# Fitting an antibody to a cold-shock domain

How does a binder grip a surface that is both greasy and charged? The target, a cold-shock domain (CSD) protein from Ensifer, displays aromatic rings and aliphatic side chains among arginines and lysines. An antibody must cover the nonpolar parts while giving any charge it buries a partner.

The target sequence: MITGTIMRFDFNRGYGFVQPEDGSRAVYVDARALYRSGIKSIFPGQTFRFEIWKDEKGRIAARNLRL

The starting antibody Fv: VH: EVQLLESGPGLVKPSQTLSLTCTVSGGSISSIDYHWSWIRQHPGKGLEWIGYIYFTGRTNYNPSLKSRVAMSVDTSKNQFSLTLSSVTAADTAVYYCARDNLFIGAFDIWGQGTLVTVSS VL: DIQMTQSPSSLSASVGDRVTIACRASQSISILLNWYQQKPGKAPKLLIYAADNLESGVPSRFSGSGSGTDFTLTISSVRPEDFATYFCQQTVQYPDTFGQGTKVDIK

Residues are numbered sequentially along each chain, not by an antibody convention. Those marked heavy or light belong to the binder. Every structure and binding effect described here is a computational prediction, not a measurement.

## Around the aromatic face and Arg25

Heavy Gly105, in CDR-H3, only grazes the target's Arg25. What does heavy Gly105 to Leu do to binding? It is predicted to impair it severely. The candidate has no reliably modelled complex, so there are no new contacts to inspect. Leucine's branched shape may fit poorly here, but that is a guess.

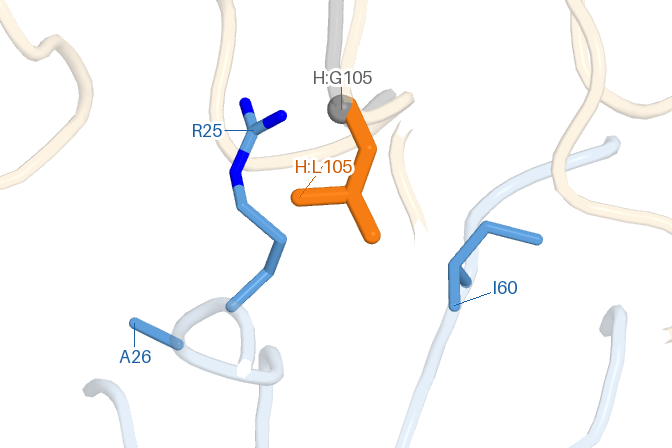
Heavy Gly105 to Leu, with the old side chain in gray, the new one in orange, and target Arg25, Ala26 and Ile60 in blue. Dashes in these pictures mark polar contacts in a single prediction; the text follows the consensus of the predictions, so the two can differ.

Heavy Phe103 lies against target Tyr15, Phe17, Tyr28 and Arg59, and its backbone hydrogen-bonds to that of Ile60. Light Val92 makes a backbone hydrogen bond with target Arg25. Is heavy Phe103 to Tyr, together with light Val92 to Ala, bad news? Yes, predicted binding suffers. The tyrosine keeps only Tyr28 and Arg59, and both backbone bonds disappear. The added hydroxyl may shift the ring off the aromatic patch, although the mutations cannot be judged separately.

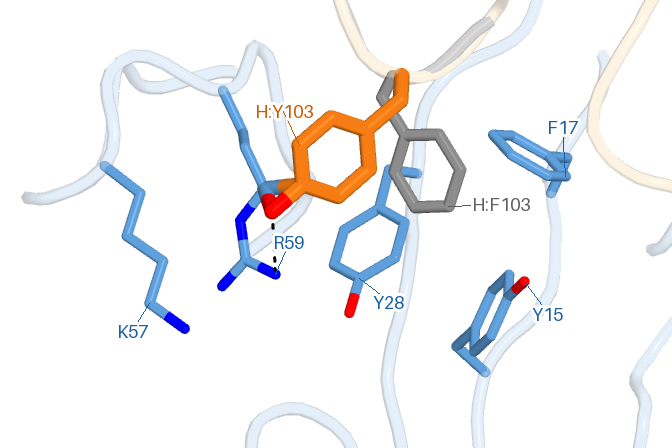
Heavy Phe103 to Tyr, with target Tyr15, Phe17, Tyr28, Lys57 and Arg59.

Heavy Thr56 brushes target Arg8, and heavy Leu102 rests on target Phe17. Should we worry about heavy Thr56 to Leu combined with heavy Leu102 to Asn? Yes, binding is predicted to worsen greatly, and the model finds no convincing arrangement for the complex. A polar amide is plausibly a poor substitute for leucine against a phenyl ring, but the mutation at 56 could contribute too.

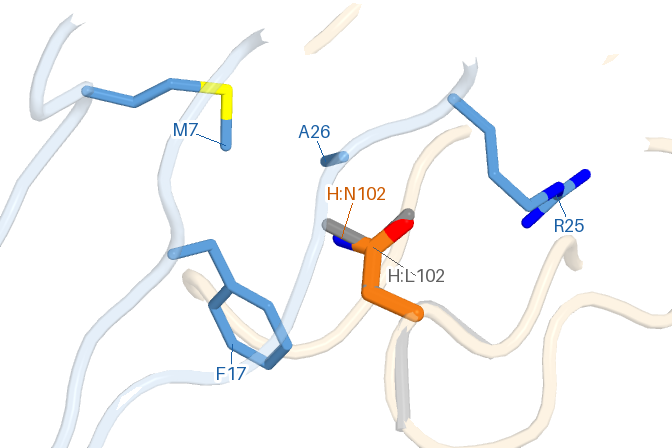
Heavy Leu102 to Asn, with target Met7, Phe17, Arg25 and Ala26.

Light Thr91, in CDR-L3, sits against target Arg25 and hydrogen-bonds to it. Does light Thr91 to Glu improve recognition? No, modelled recognition worsens. The glutamate hardly reaches Arg25, and heavy Asp100 loses its salt bridge to that arginine, though heavy Leu102 gains a backbone hydrogen bond to it. The longer acid seems to disturb an existing charge pair without forming its own.

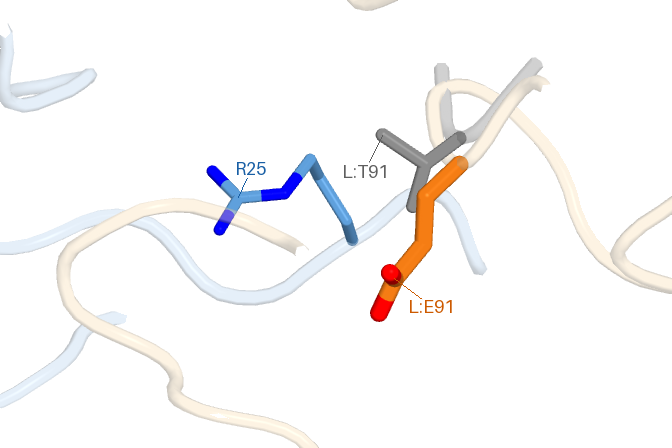
Light Thr91 to Glu, with target Arg25.

Heavy Ile32 nestles against target Arg8, Tyr15 and Phe17, while light Ala50 makes a backbone hydrogen bond to target Lys54. Suppose a colleague expects heavy Ile32 to Trp plus light Ala50 to Trp to bind more poorly than the best design so far. Would the prediction agree? Yes, and by a wide margin. No trustworthy complex emerges. Both positions already lie close to the target, so either indole might cause crowding.

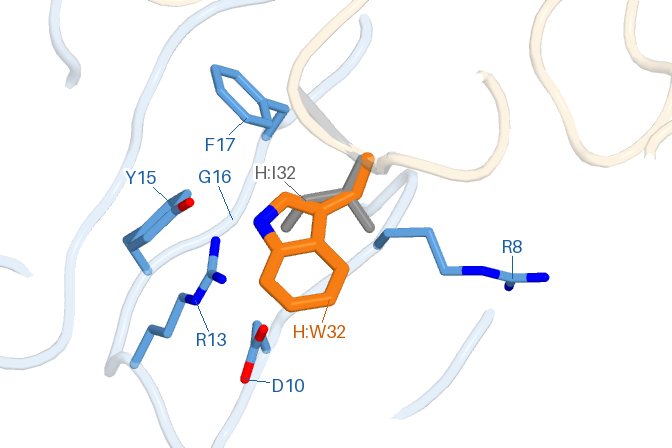
Heavy Ile32 to Trp, laid onto the earlier design's pose, with target Arg8, Asp10, Arg13, Tyr15, Gly16 and Phe17.

## The light chain beside Lys54

Light Asp52, in CDR-L2, forms a salt bridge with target Lys54. Is light Asp52 to Trp an improvement or a liability? It is a serious predicted liability, and the antibody can no longer be placed with confidence. The likely cost is that the lysine loses its countercharge and faces a bulky neutral ring instead.

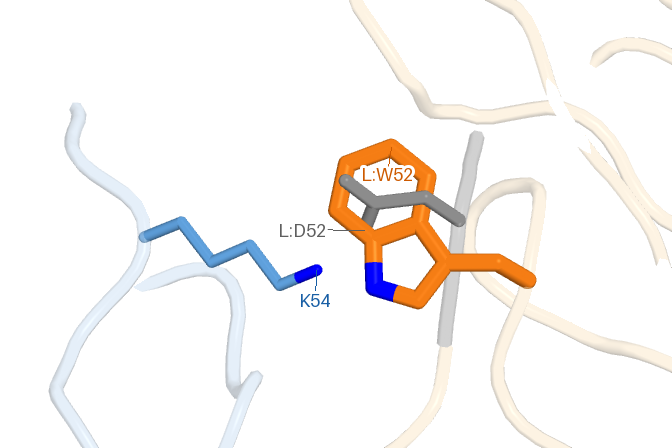
Light Asp52 to Trp, with target Lys54.

Next door, light Asn53 touches the same lysine and hydrogen-bonds to it. What about light Asn53 to Glu? It has essentially no predicted effect. The glutamate forms a salt bridge with Lys54 and reaches target Gly58. With light Asp52 already paired to the lysine, another acid may gain little more than it pays in lost hydration.

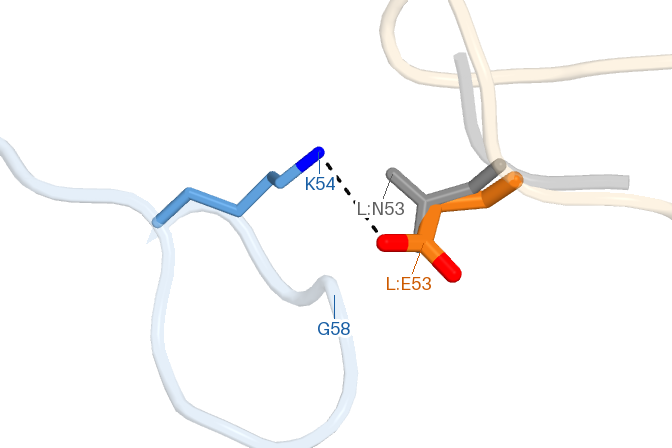
Light Asn53 to Glu, with target Lys54 and Gly58.

Keep that asparagine's bond to Lys54 in mind, and consider light Tyr94, which skims target Gly23 and Arg25. Is light Asn53 to Asp with light Tyr94 to Arg bad news? No, the computed news is neutral. The aspartate makes a salt bridge with Lys54, while the new arginine puts positive charge near Arg25. The effects could cancel, but the similar result with glutamate at 53 suggests that both are simply small.

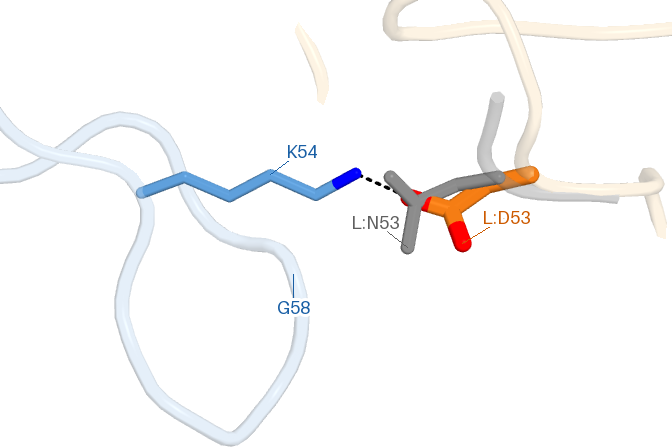
Light Asn53 to Asp, with target Lys54 and Gly58.

## CDR-L3 and the first two heavy loops

Light Gln93 has only glancing contact with target Ser24. Might light Gln93 to Ser wreck binding? No, it seems to leave predicted binding alone. Serine makes the same faint contact. This side chain probably faces mostly solvent, where one neutral polar group serves as well as another.

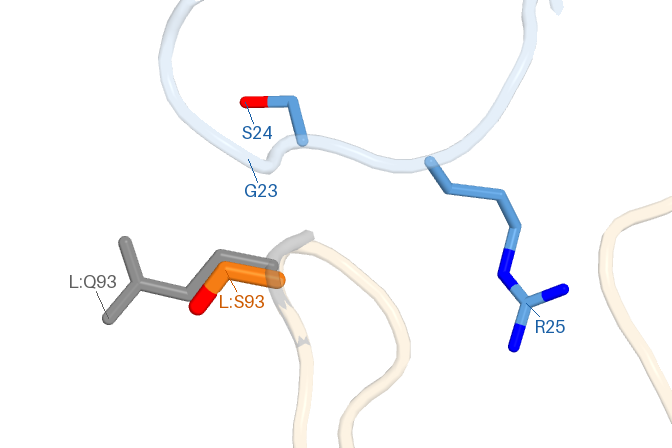
Light Gln93 to Ser, with target Gly23, Ser24 and Arg25.

Return to heavy Ile32, in CDR-H1, and its seat against target Arg8, Tyr15 and Phe17. Does heavy Ile32 to Gly confer better recognition? No, predicted recognition falls sharply, and the complex has no dependable model. This mutation stands alone, so the loss belongs to position 32. Glycine presumably uncovers the nonpolar patch and may also loosen the loop.

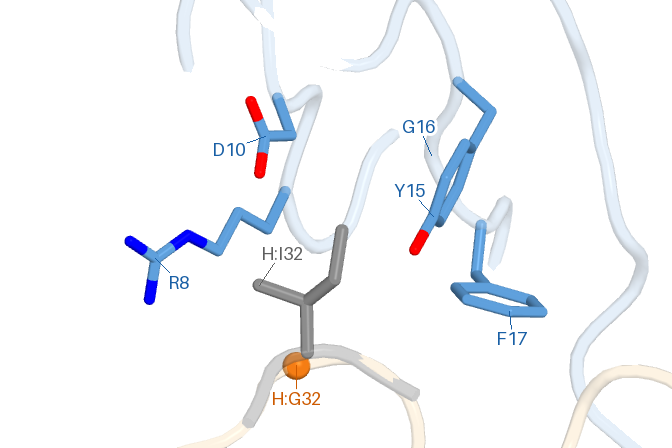
Heavy Ile32 to Gly, with target Arg8, Asp10, Tyr15, Gly16 and Phe17.

Heavy His35 scarcely meets target Met7, and heavy Arg58 is equally marginal at target Gln19. Is it true that heavy His35 to Phe with heavy Arg58 to Lys weakens binding? No, this candidate is predicted to bind much more strongly, and both mutations are carried forward. The phenylalanine settles against target Met7 and Ala26, while the lysine still only brushes Gln19. A nonpolar ring should suit those greasy neighbours better than histidine does, but no candidate isolates its share of the gain.

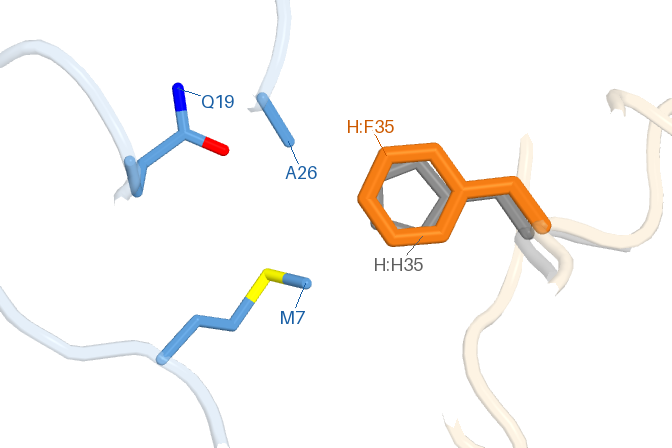
Heavy His35 to Phe, with target Met7, Gln19 and Ala26.

Light Val92, recall, shares a backbone hydrogen bond with target Arg25. Does light Val92 to Asn help, or is it a liability? It improves predicted binding, and this candidate becomes the best design so far. Yet the backbone bond is gone, and the asparagine only grazes target Ser24. The contacts do not explain the gain, though that bond appears to be dispensable.

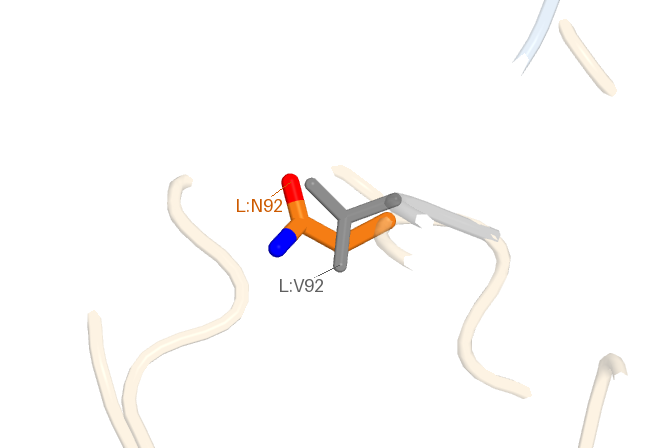
Light Val92 to Asn, with no target residue close enough to be drawn.

## The third loops and their neighbours

In this design, light Tyr94 leans on target Ser24 and Arg25. Heavy Phe103 still spans target Tyr15, Phe17, Tyr28 and Arg59, with its backbone bond to Ile60. What happens with heavy Phe103 to Asn and light Tyr94 to Glu? Modelled binding is badly impaired. The asparagine keeps only faint contact with the ring's former partners and loses the backbone bond. The glutamate gives up tyrosine's contacts for a backbone hydrogen bond with target Gly23. A small amide probably cannot cover the aromatic patch, although either mutation may contribute.

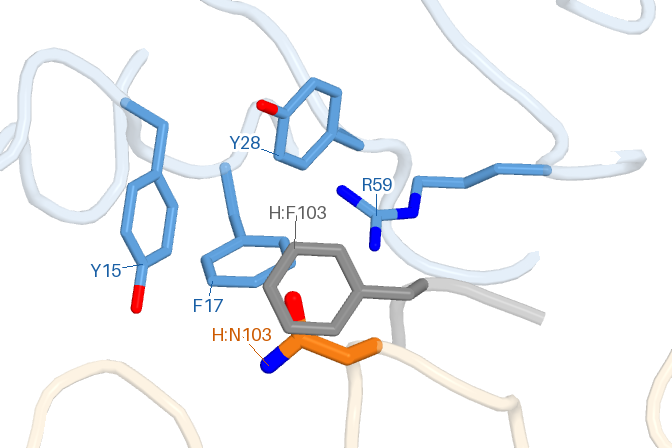
Heavy Phe103 to Asn, with target Tyr15, Phe17, Tyr28 and Arg59.

Light Asp52 still pairs with target Lys54, and light Tyr94 with Ser24 and Arg25. Is light Asp52 to Ile plus light Tyr94 to Phe bad news? Yes, predicted binding suffers greatly. The isoleucine finds no steady partner, and the phenylalanine trades its old contacts for a backbone bond with target Gly23. Farther off, heavy Phe103 loses its hold on Arg59 and Ile60, and heavy Tyr54 slips from Arg8. Given the result with tryptophan at 52, the missing salt bridge is the natural suspect, though not a proven one.

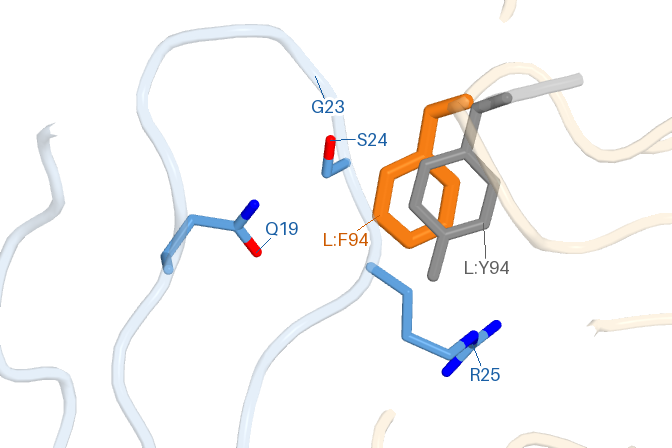
Light Tyr94 to Phe, with target Gln19, Gly23, Ser24 and Arg25.

Heavy Gly105 remains at the fringe of target Arg25. Should heavy Gly105 to Trp worry us? No, it is expected to enhance binding, and the mutation is kept. The tryptophan lies against target Arg25, Val27 and Ile60 and hydrogen-bonds to the backbone of Ala26. Light Tyr49 gains contact with target Gly58, while light Thr91 loses its hydrogen bond to Arg25. Why does this differ from leucine? A flat indole can stack with arginine and donate a hydrogen bond, and leucine can do neither. However, leucine was tried in the starting design, so the intervening mutations may also matter.

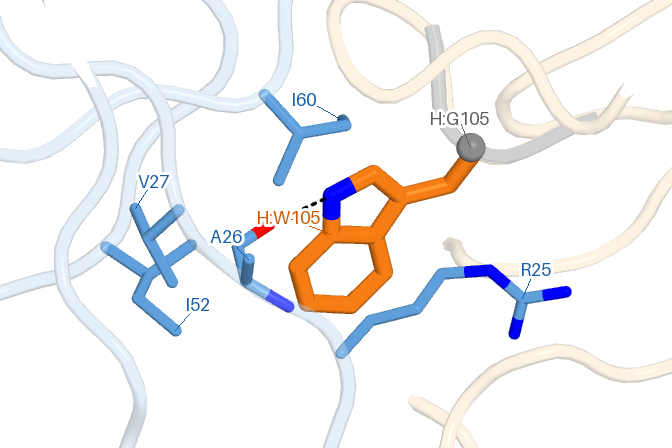
Heavy Gly105 to Trp, with target Arg25, Ala26, Val27, Ile52 and Ile60.

## What this target wants from a binder

The best design overall carries heavy His35 to Phe, heavy Arg58 to Lys, heavy Gly105 to Trp and light Val92 to Asn. It is predicted to bind far better than the start, through a confidently modelled interface.

Its sequence: VH: EVQLLESGPGLVKPSQTLSLTCTVSGGSISSIDYFWSWIRQHPGKGLEWIGYIYFTGKTNYNPSLKSRVAMSVDTSKNQFSLTLSSVTAADTAVYYCARDNLFIWAFDIWGQGTLVTVSS VL: DIQMTQSPSSLSASVGDRVTIACRASQSISILLNWYQQKPGKAPKLLIYAADNLESGVPSRFSGSGSGTDFTLTISSVRPEDFATYFCQQTNQYPDTFGQGTKVDIK

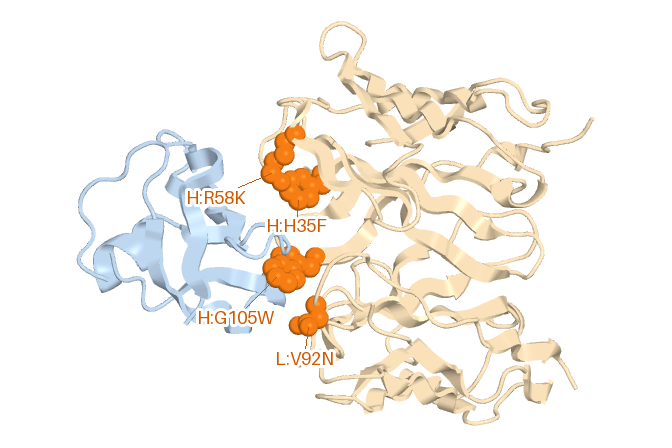
The final complex, with the target in pale blue, the binder in pale orange, and side chains that differ from the start as orange spheres.

The predictions favor well-fitted nonpolar cover for the target's Tyr15, Phe17 and Tyr28, supplied by heavy Ile32, Leu102 and Phe103. They also favor aromatic rings at heavy 35, against target Met7, and at heavy 105, where tryptophan bridges Arg25, Val27 and Ile60. Heavy Lys58, retained alongside Phe35, hydrogen-bonds to target Gln19 in the final model.

The target's positive charges are met by short acids: light Asp52 at Lys54, heavy Asp100 and light Asp96 at Arg25, and heavy Asp33 at Arg13. Light 53 tolerates an amide or an acid, light 93 accepts serine, and light 92 does better with asparagine than valine, for reasons that remain unclear.

The predictions argue against stripping the side chain from heavy 32, replacing the acid at light 52 with a hydrophobic residue, or putting glutamate at light 91. Polar replacements at heavy 102 and 103 also look unwise, though they were tried only alongside other mutations. Greasy bulk alone is no recipe either, as leucine at heavy 105 suggests: a side chain needs the shape and hydrogen bonding that its particular site can use.